The target is a DUF4065 domain-containing protein from Leptotrichiaceae, and the starting design is a 70-residue minibinder that rests its strands and loops against it. All structures and changes in binding described here come from computation, not experiment.

Target sequence: MITALNIANNFLERAFAENISISPMKMQKLIYILYKEYLRRTGRALFSERFEAWQYGPVLPNVYSEFKGYKSGAIKNFALDADNSITKVKMVPGSDFFNVFNEVWHEYAGYSGVELSRFTHQEHGAWERAINDNTFILKDENIREEESYV

Starting design: MIVIKSPYRIEVYLGGRLVIVINDNIDSDADEGTYVFKDKDGKIRSGETPPFKNDEELLRFIRRLIREYV

The two are predicted to dock like this:
Amino acid sequence: MITALNIANNFLERAFAENISISPMKMQKLIYILYKEYLRRTGRALFSERFEAWQYGPVLPNVYSEFKGYKSGAIKNFALDADNSITKVKMVPGSDFFNVFNEVWHEYAGYSGVELSRFTHQEHGAWERAINDNTFILKDENIREEESYV
Amino acid sequence: MIVIKSPYRIEVYLGGRLVIVINDNIDSDADEGTYVFKDKDGKIRSGETPPFKNDEELLRFIRRLIREYV
């Protein structure tokens, strides 16, 4: 079963290799955009964890808990399993995950966390709808309806 | 009014309806939180909280938001 922290490690591997900084806020938005684009392209949820509607856009609590110690600074280390191993999603060439991950990285890795946060506040988007329906949890039916931001 | 606390999230319910959420501030080096709610006119309001020393300060802040906006 894929987790958001597994995906966080895929983003960190790429960021470290390319010398690109990812703050805790930027990580949340990259994972959200990947989740959204994967859902839109495949009709399948990438993982079962649910995004909450926070002031700066969608947030996964477990990912927040992992990286919150970096505050507004760049994440410096992989998320570790209990046995100190690093778990990532397998990057199979030609798979949906491989293709969507690389497209999201290509399109969005150059944006700041603030710029990415702004995209997630789009009018009538899943974040706004989560607040308007008083659940404060983003629903897949609303996430899937969001167009690509760029 | 019912207030439910968890490690990163405070939920405020009125008559069984979730009306305000207070979370940690993901974009700050300080200990302030953030809030999100829909006001009585249907407008989404959000912002940063001060740090709260105790439940009394938290409840005062929540009651002010409810009185003024909800």

The binder's Tyr8 and Asp24 lie against target Trp54 and Tyr64, while its Ile26 settles into a patch that includes target Met25 and Tyr56. Binder Val36 and Ile44 cover target Ile131 and its neighbours. Polar links join binder Arg9, Asp29 and Glu48 to target Glu52, Ser72 and Tyr56, respectively. Each mutant is compared with its parent, the best design so far.

Q: What do Val21Ala, Asp27Asn and Ile66Val do?

A: The mutant is predicted to bind better and becomes the parent. The smaller Ala21 still reaches target Phe136, and loop residue Asn27 stays against target Met25 and Tyr56, largely nonpolar neighbours that may prefer an amide to a charge. Val66, in the binder's helix, makes no lasting contact. No single mutation can be credited.

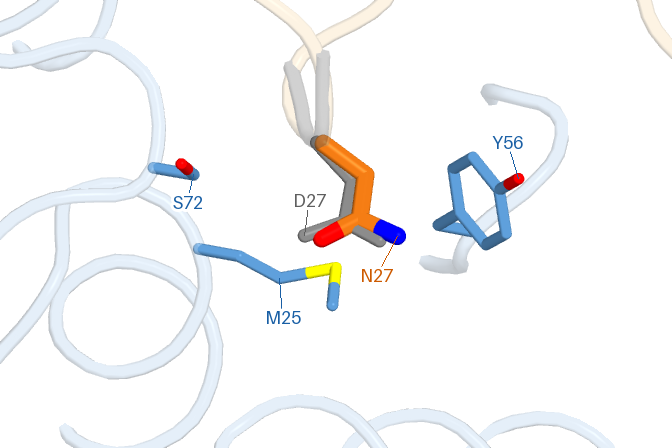
Asp27Asn beside target Met25, Tyr56 and Ser72, with the old side chain gray, the new one orange and target residues blue. Only one of the repeated predictions is pictured each time, with dashes for its possible hydrogen bonds; only those that persist from model to model count as bonds in the text.

Q: How do Asn23His and Tyr35Val fare?

A: They underperform badly in silico. His23 keeps its strand's contact with target Trp54 and adds a hydrogen bond, although binder Asp24 loses that ring. Position 35 only grazes target Gln55 with either side chain. The contacts do not explain so large a drop.

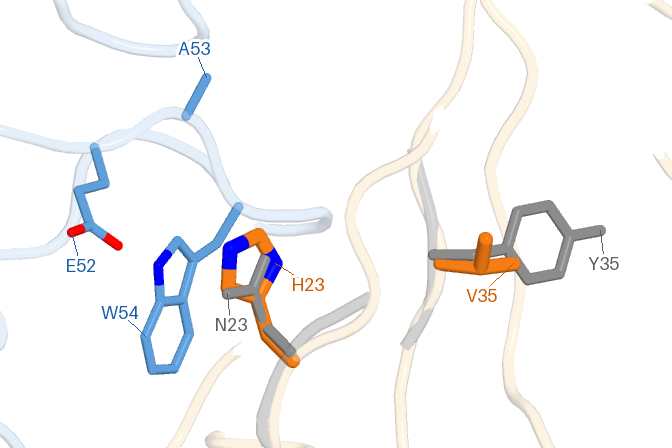
Asn23His and Tyr35Val, with target Glu52, Ala53 and Trp54.

Q: What about Ile20Glu, Ala21Arg and Ser46Met?

A: Predicted binding is far worse, and the mutant cannot be placed reliably. In the parent's strands, Ala21 touches target Phe136, Ile20 brushes it, and Ser46 meets target Gln55. Charges beside the aromatic ring may be unwelcome, or methionine may crowd its site.

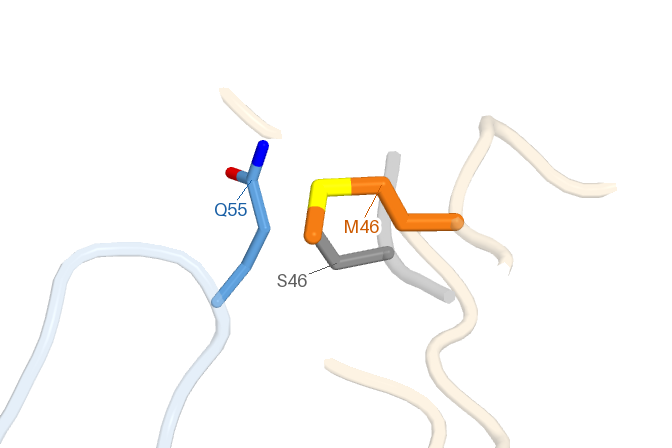
Ser46Met near target Gln55, overlaid on the parent's pose.

Q: What follows from Tyr8Asp, Asn23Gly and Phe37Leu?

A: This mutant is predicted to bind far worse, with no dependable binding geometry. The parent's Tyr8 lies against target Trp54, Tyr64 and Lys68 and hydrogen-bonds to Ser65. A short, charged aspartate probably cannot replace that ring, and Gly23 has no side chain to offer target Trp54. Position 37 was only marginally in contact.

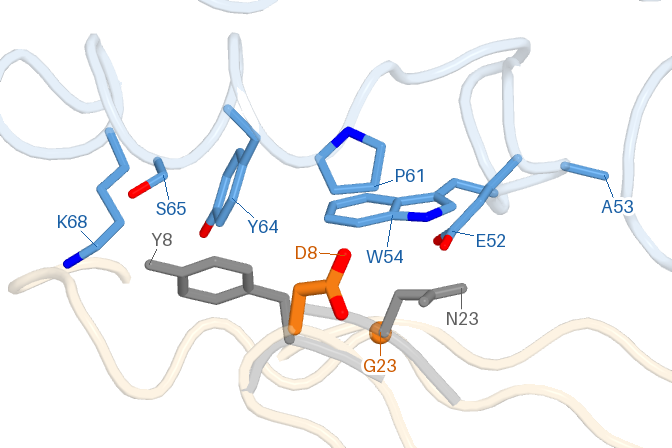
Tyr8Asp and Asn23Gly on the parent's pose, with target Trp54, Tyr64 and Ser65.

Q: How does the design respond to Arg17Leu, Asp24Tyr and Asn27Trp?

A: It underperforms by a wide margin in silico. Tyr24 loses the hydrogen bond to target Tyr64 and hardly meets that ring or Trp54. Trp27 spreads onto target Pro24 and Gln28, while binder Ile26 loses both, along with target Tyr56, suggesting that the bulky indole displaces its neighbour. Leu17 keeps the contact with target Asn134.

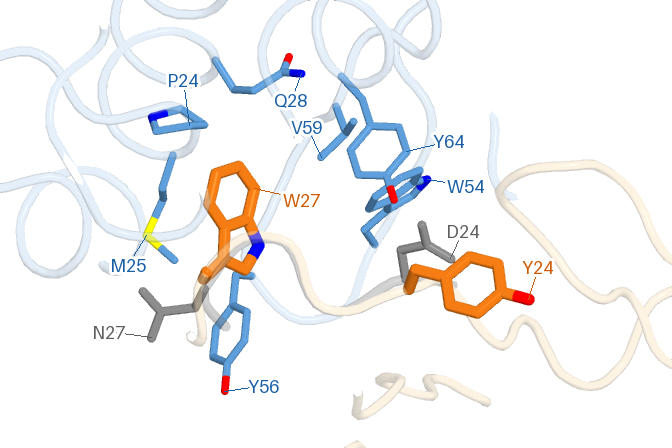
Asn27Trp and Asp24Tyr among target Pro24, Met25, Gln28, Trp54, Tyr56 and Tyr64.

Q: What happens with Ile44Arg and Glu48Pro?

A: Modelled binding is much poorer, and no trustworthy arrangement emerges. The parent's Ile44 rests on target Trp127, Glu128 and Ile131, a mostly hydrophobic patch that may suit arginine poorly. Proline cannot reproduce Glu48's hydrogen bond to target Tyr56 and may distort the strand carrying both mutations.

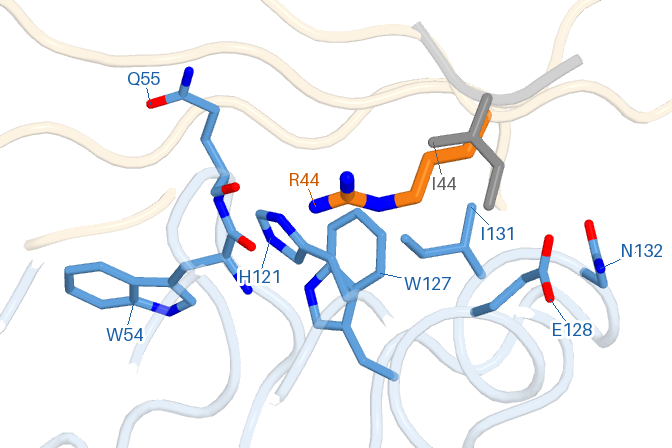
Ile44Arg on the parent's pose, near target Trp127, Glu128 and Ile131.

Q: Where do Tyr8Leu, Phe37Leu and Glu56Gly lead?

A: The mutant is predicted to bind worse. Leu8 touches target Pro61 and Tyr64 but gives up Trp54, Lys68 and the Ser65 hydrogen bond, so hydrophobicity alone seems insufficient in this loop. Leu37 remains peripheral. Gly56 has no steady partner on the target, though glycine could loosen the binder's helix.

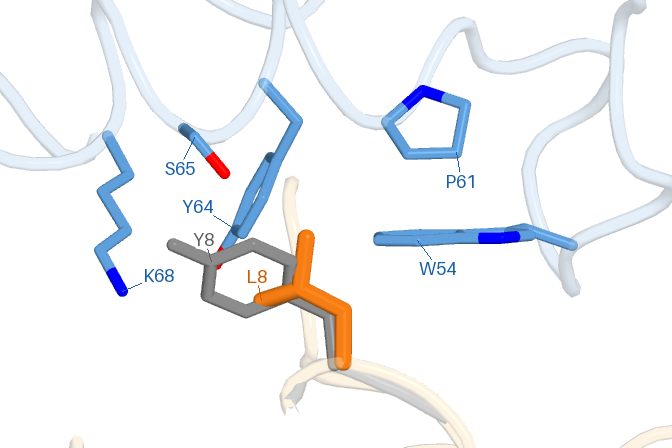
Tyr8Leu with target Trp54, Pro61, Tyr64, Ser65 and Lys68.

Q: What comes of Asp24Pro with Phe37Leu?

A: The pair outperforms the parent in silico and is carried forward. Binder Pro24 forgoes the hydrogen bond to target Tyr64 but still lies against it and Trp54, and proline's nonpolar ring often suits aromatic faces. Leu37 only skims target Ile131 and Phe136. Elsewhere, binder Arg9 gains a hydrogen bond to the backbone of target Thr135, a residue that binder Leu18 now touches too. Either mutation could be responsible.

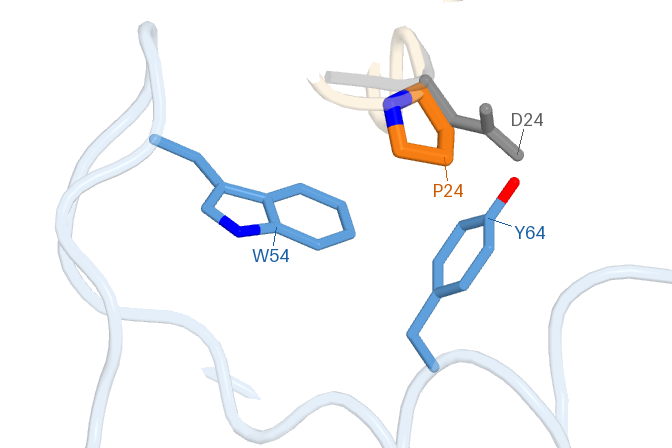
Asp24Pro beside target Trp54 and Tyr64.

Q: What is the effect of Lys5Ile, Glu32Asn and Lys53Asp?

A: Predicted binding improves, making this the new parent. None of these positions holds a steady target contact before or after, although binder Val36 regains target Trp127. Isoleucine may favor the strand at position 5, and the two loop mutations alter surface charge, but the contacts leave the gain largely unexplained.

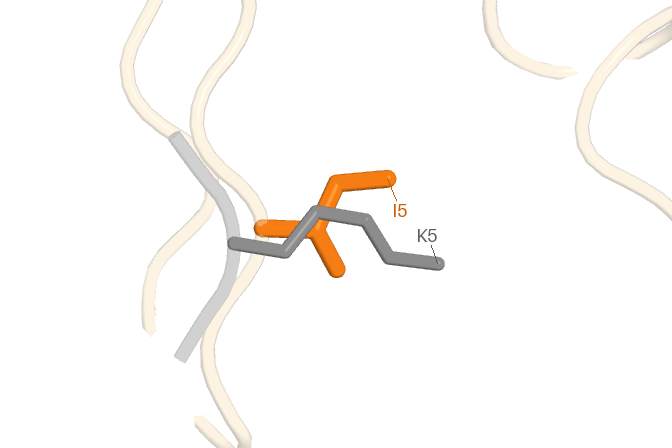
Lys5Ile, with no target residue near enough to draw.

Q: How do Tyr8Asn, Asp29Ser and Gly47His compare with the parent?

A: They fall far behind it in silico. Asn8 keeps target Tyr64 and the hydrogen bond to Ser65 but loses Trp54. Ser29 still touches target Lys71, yet lacks aspartate's hydrogen bonds to the side chain and backbone of target Ser72. His47 scarcely meets target Gln55, and binder Glu48 loses its bond to target Tyr56. These losses may add up.

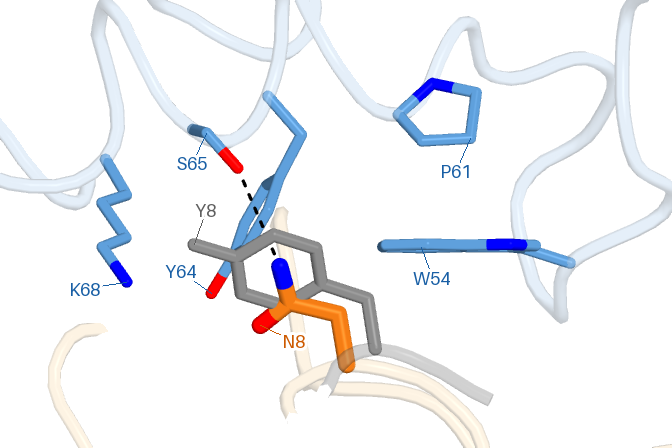
Tyr8Asn with target Trp54, Tyr64 and Ser65.

Q: What do Ala21Val, Pro24Asp and Asn27Asp bring?

A: These reversions are predicted to bind worse. Val21 and Asp27 keep the same partners, while Asp24 recovers the hydrogen bond to target Tyr64 but leaves Trp54. Binder Arg9 and Leu18 also let go of target Thr135. The restored bond apparently does not offset the other changes.

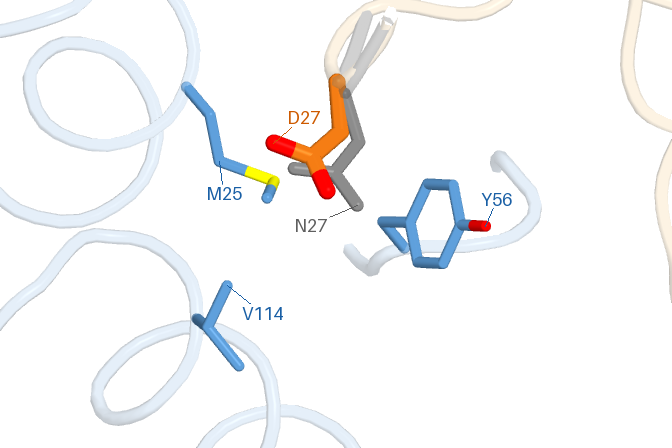
Asn27Asp near target Met25, Tyr56 and Val114.

Q: And Asp29Trp with Glu48Ser?

A: Computed binding is far weaker, and the binder's placement is uncertain. Tryptophan cannot mimic the carboxylate that ties the binder's loop to target Ser72, and serine is probably too short to reach target Tyr56. Either loss could matter.

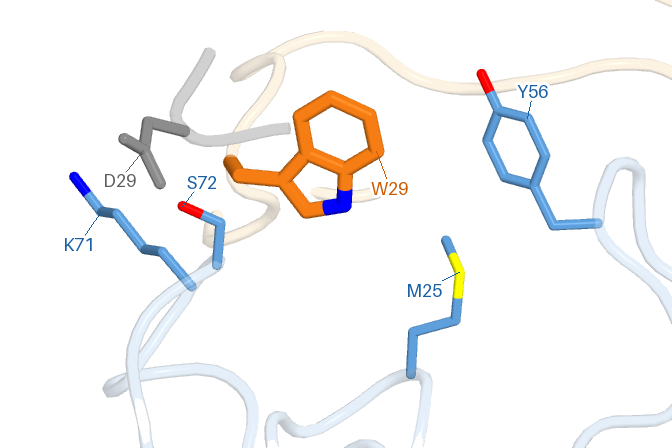
Asp29Trp on the parent's pose, with target Met25, Tyr56, Lys71 and Ser72.

Q: What results from Arg9Met, Asn25Glu and Leu37Lys?

A: The mutant underperforms heavily in silico, without a convincing docked structure. Methionine cannot form Arg9's salt bridge to target Glu52 or its side-chain hydrogen bonds. The other mutations put charges at the interface rim, Glu25 near target Tyr56 and Lys37 near target Ile131 and Phe136, which may add to the cost.

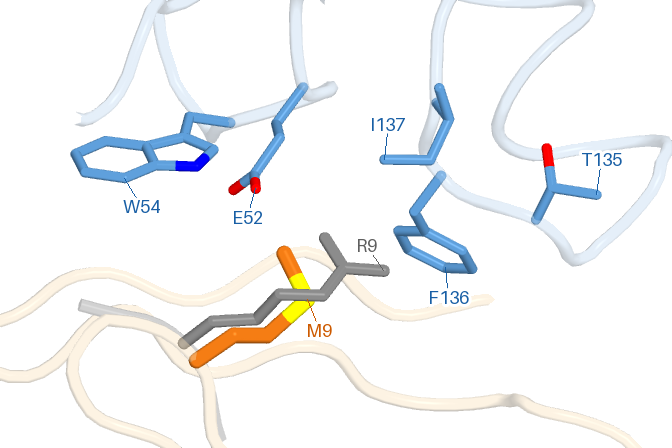
Arg9Met on the parent's pose, near target Glu52, Trp54 and Thr135.

Q: How do Ala21Ile and Lys38Arg perform?

A: They are predicted to bind worse. Ile21 still meets target Phe136, but binder Leu18 loses target Thr135, perhaps because the extra bulk shifts their shared strand. Arg38 lies against target Ile131 and Asn132 without lysine's hydrogen bond to the Asn132 backbone.

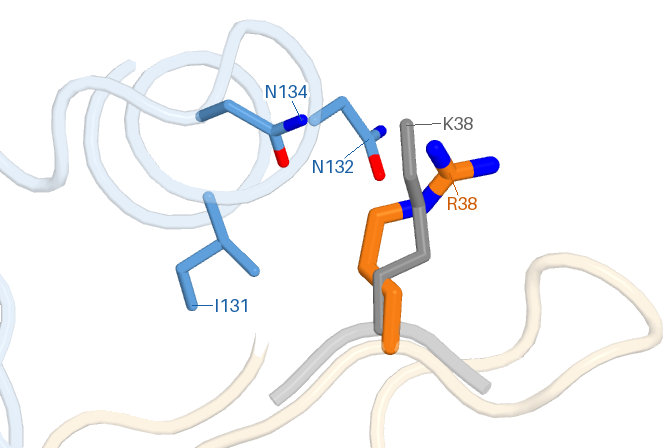
Lys38Arg beside target Ile131, Asn132 and Asn134.

Q: What changes with Pro24Asp, Asn27Asp and Leu37Phe?

A: The design underperforms in silico. Asp24 again hydrogen-bonds to target Tyr64, but Asp27 loses target Tyr56, and Phe37 stays marginal. The binder's links to target Thr135 disappear, as does its Val36 contact with target Trp54, hinting at a less snug fit across the strands.

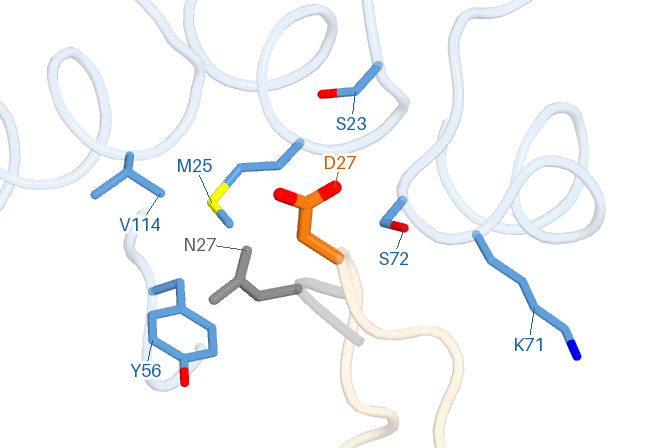
Asn27Asp with target Met25, Tyr56, Lys71 and Ser72.

Q: What about Leu37Trp together with Glu48Tyr?

A: Predicted binding drops sharply. Tyr48 preserves the hydrogen bond to target Tyr56 and adds contact with Gln55, but Trp37 finds no steady partner, and the links to target Thr135 vanish. Tryptophan might disturb the binder's own packing, though the contacts hardly account for the size of the drop.

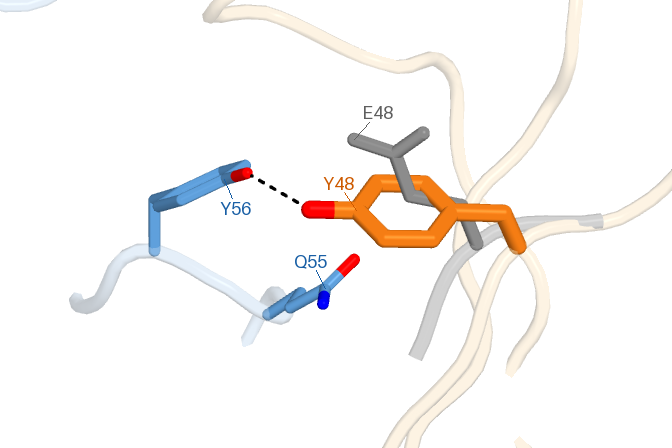
Glu48Tyr beside target Gln55 and Tyr56.

Q: How do Tyr8Phe, Ala21Val and Pro24Asp turn out?

A: This mutant is predicted to bind worse. Phe8 keeps the aromatic packing and reaches target Lys68, but has no hydroxyl for target Ser65. Val21 stays on target Phe136. Binder Asp24 and Asn23 gain hydrogen bonds to target Tyr64 and Trp54, respectively, yet target Thr135 is released, as in every mutant carrying Pro24Asp. The missing hydroxyl therefore need not be the cause.

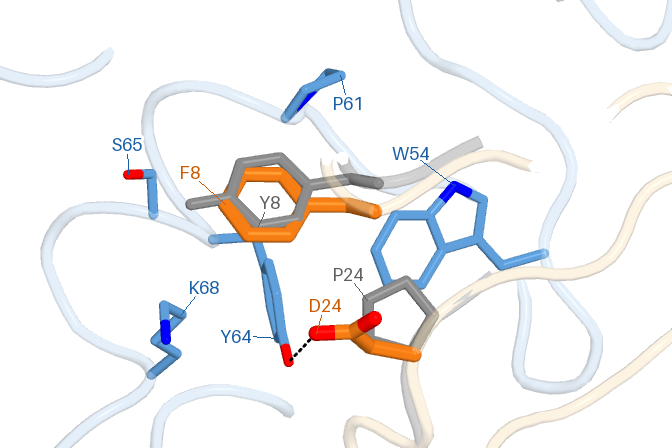
Tyr8Phe and Pro24Asp with target Trp54, Tyr64, Ser65 and Lys68.

The best design overall carries Lys5Ile, Val21Ala, Asp24Pro, Asp27Asn, Glu32Asn, Phe37Leu, Lys53Asp and Ile66Val. It is predicted to bind far better than the start, with a confidently modelled interface.

Final design: MIVIISPYRIEVYLGGRLVIAINPNINSDADNGTYVLKDKDGKIRSGETPPFDNDEELLRFIRRLVREYV

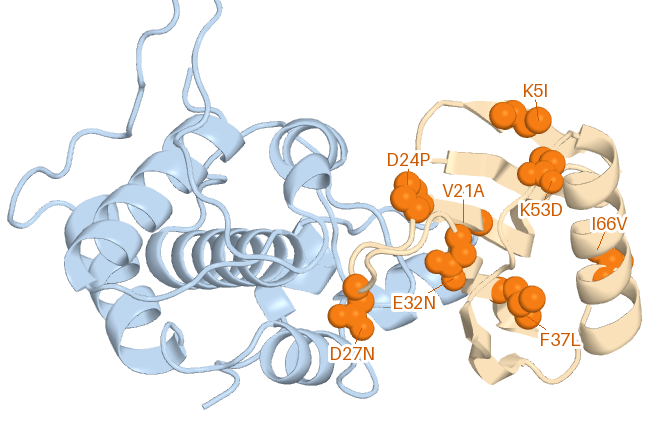
The final complex, with the target pale blue, the binder pale orange and side chains that differ from the start as orange spheres.

The predictions favor a binder that covers target Trp54 and Tyr64 with rings, namely tyrosine at 8 and proline at 24, the latter accompanied by leucine at 37. They favor small alanine at 21 against target Phe136 and neutral asparagine at 27 against target Met25 and Tyr56, with binder Ile26, Val36 and Ile44 supplying branched hydrophobic surfaces. Around this packing, the favored polar links run from binder Arg9 to target Glu52 and Thr135, Asp29 to target Ser72, Lys38 to target Asn132, and Glu48 to target Tyr56.

They disfavor nonaromatic residues at binder position 8, bulky ones at 21, 24 and 27, new charges beside hydrophobic patches, and removal of those polar links. Because the mutations came in groups, each single-position preference remains an inference.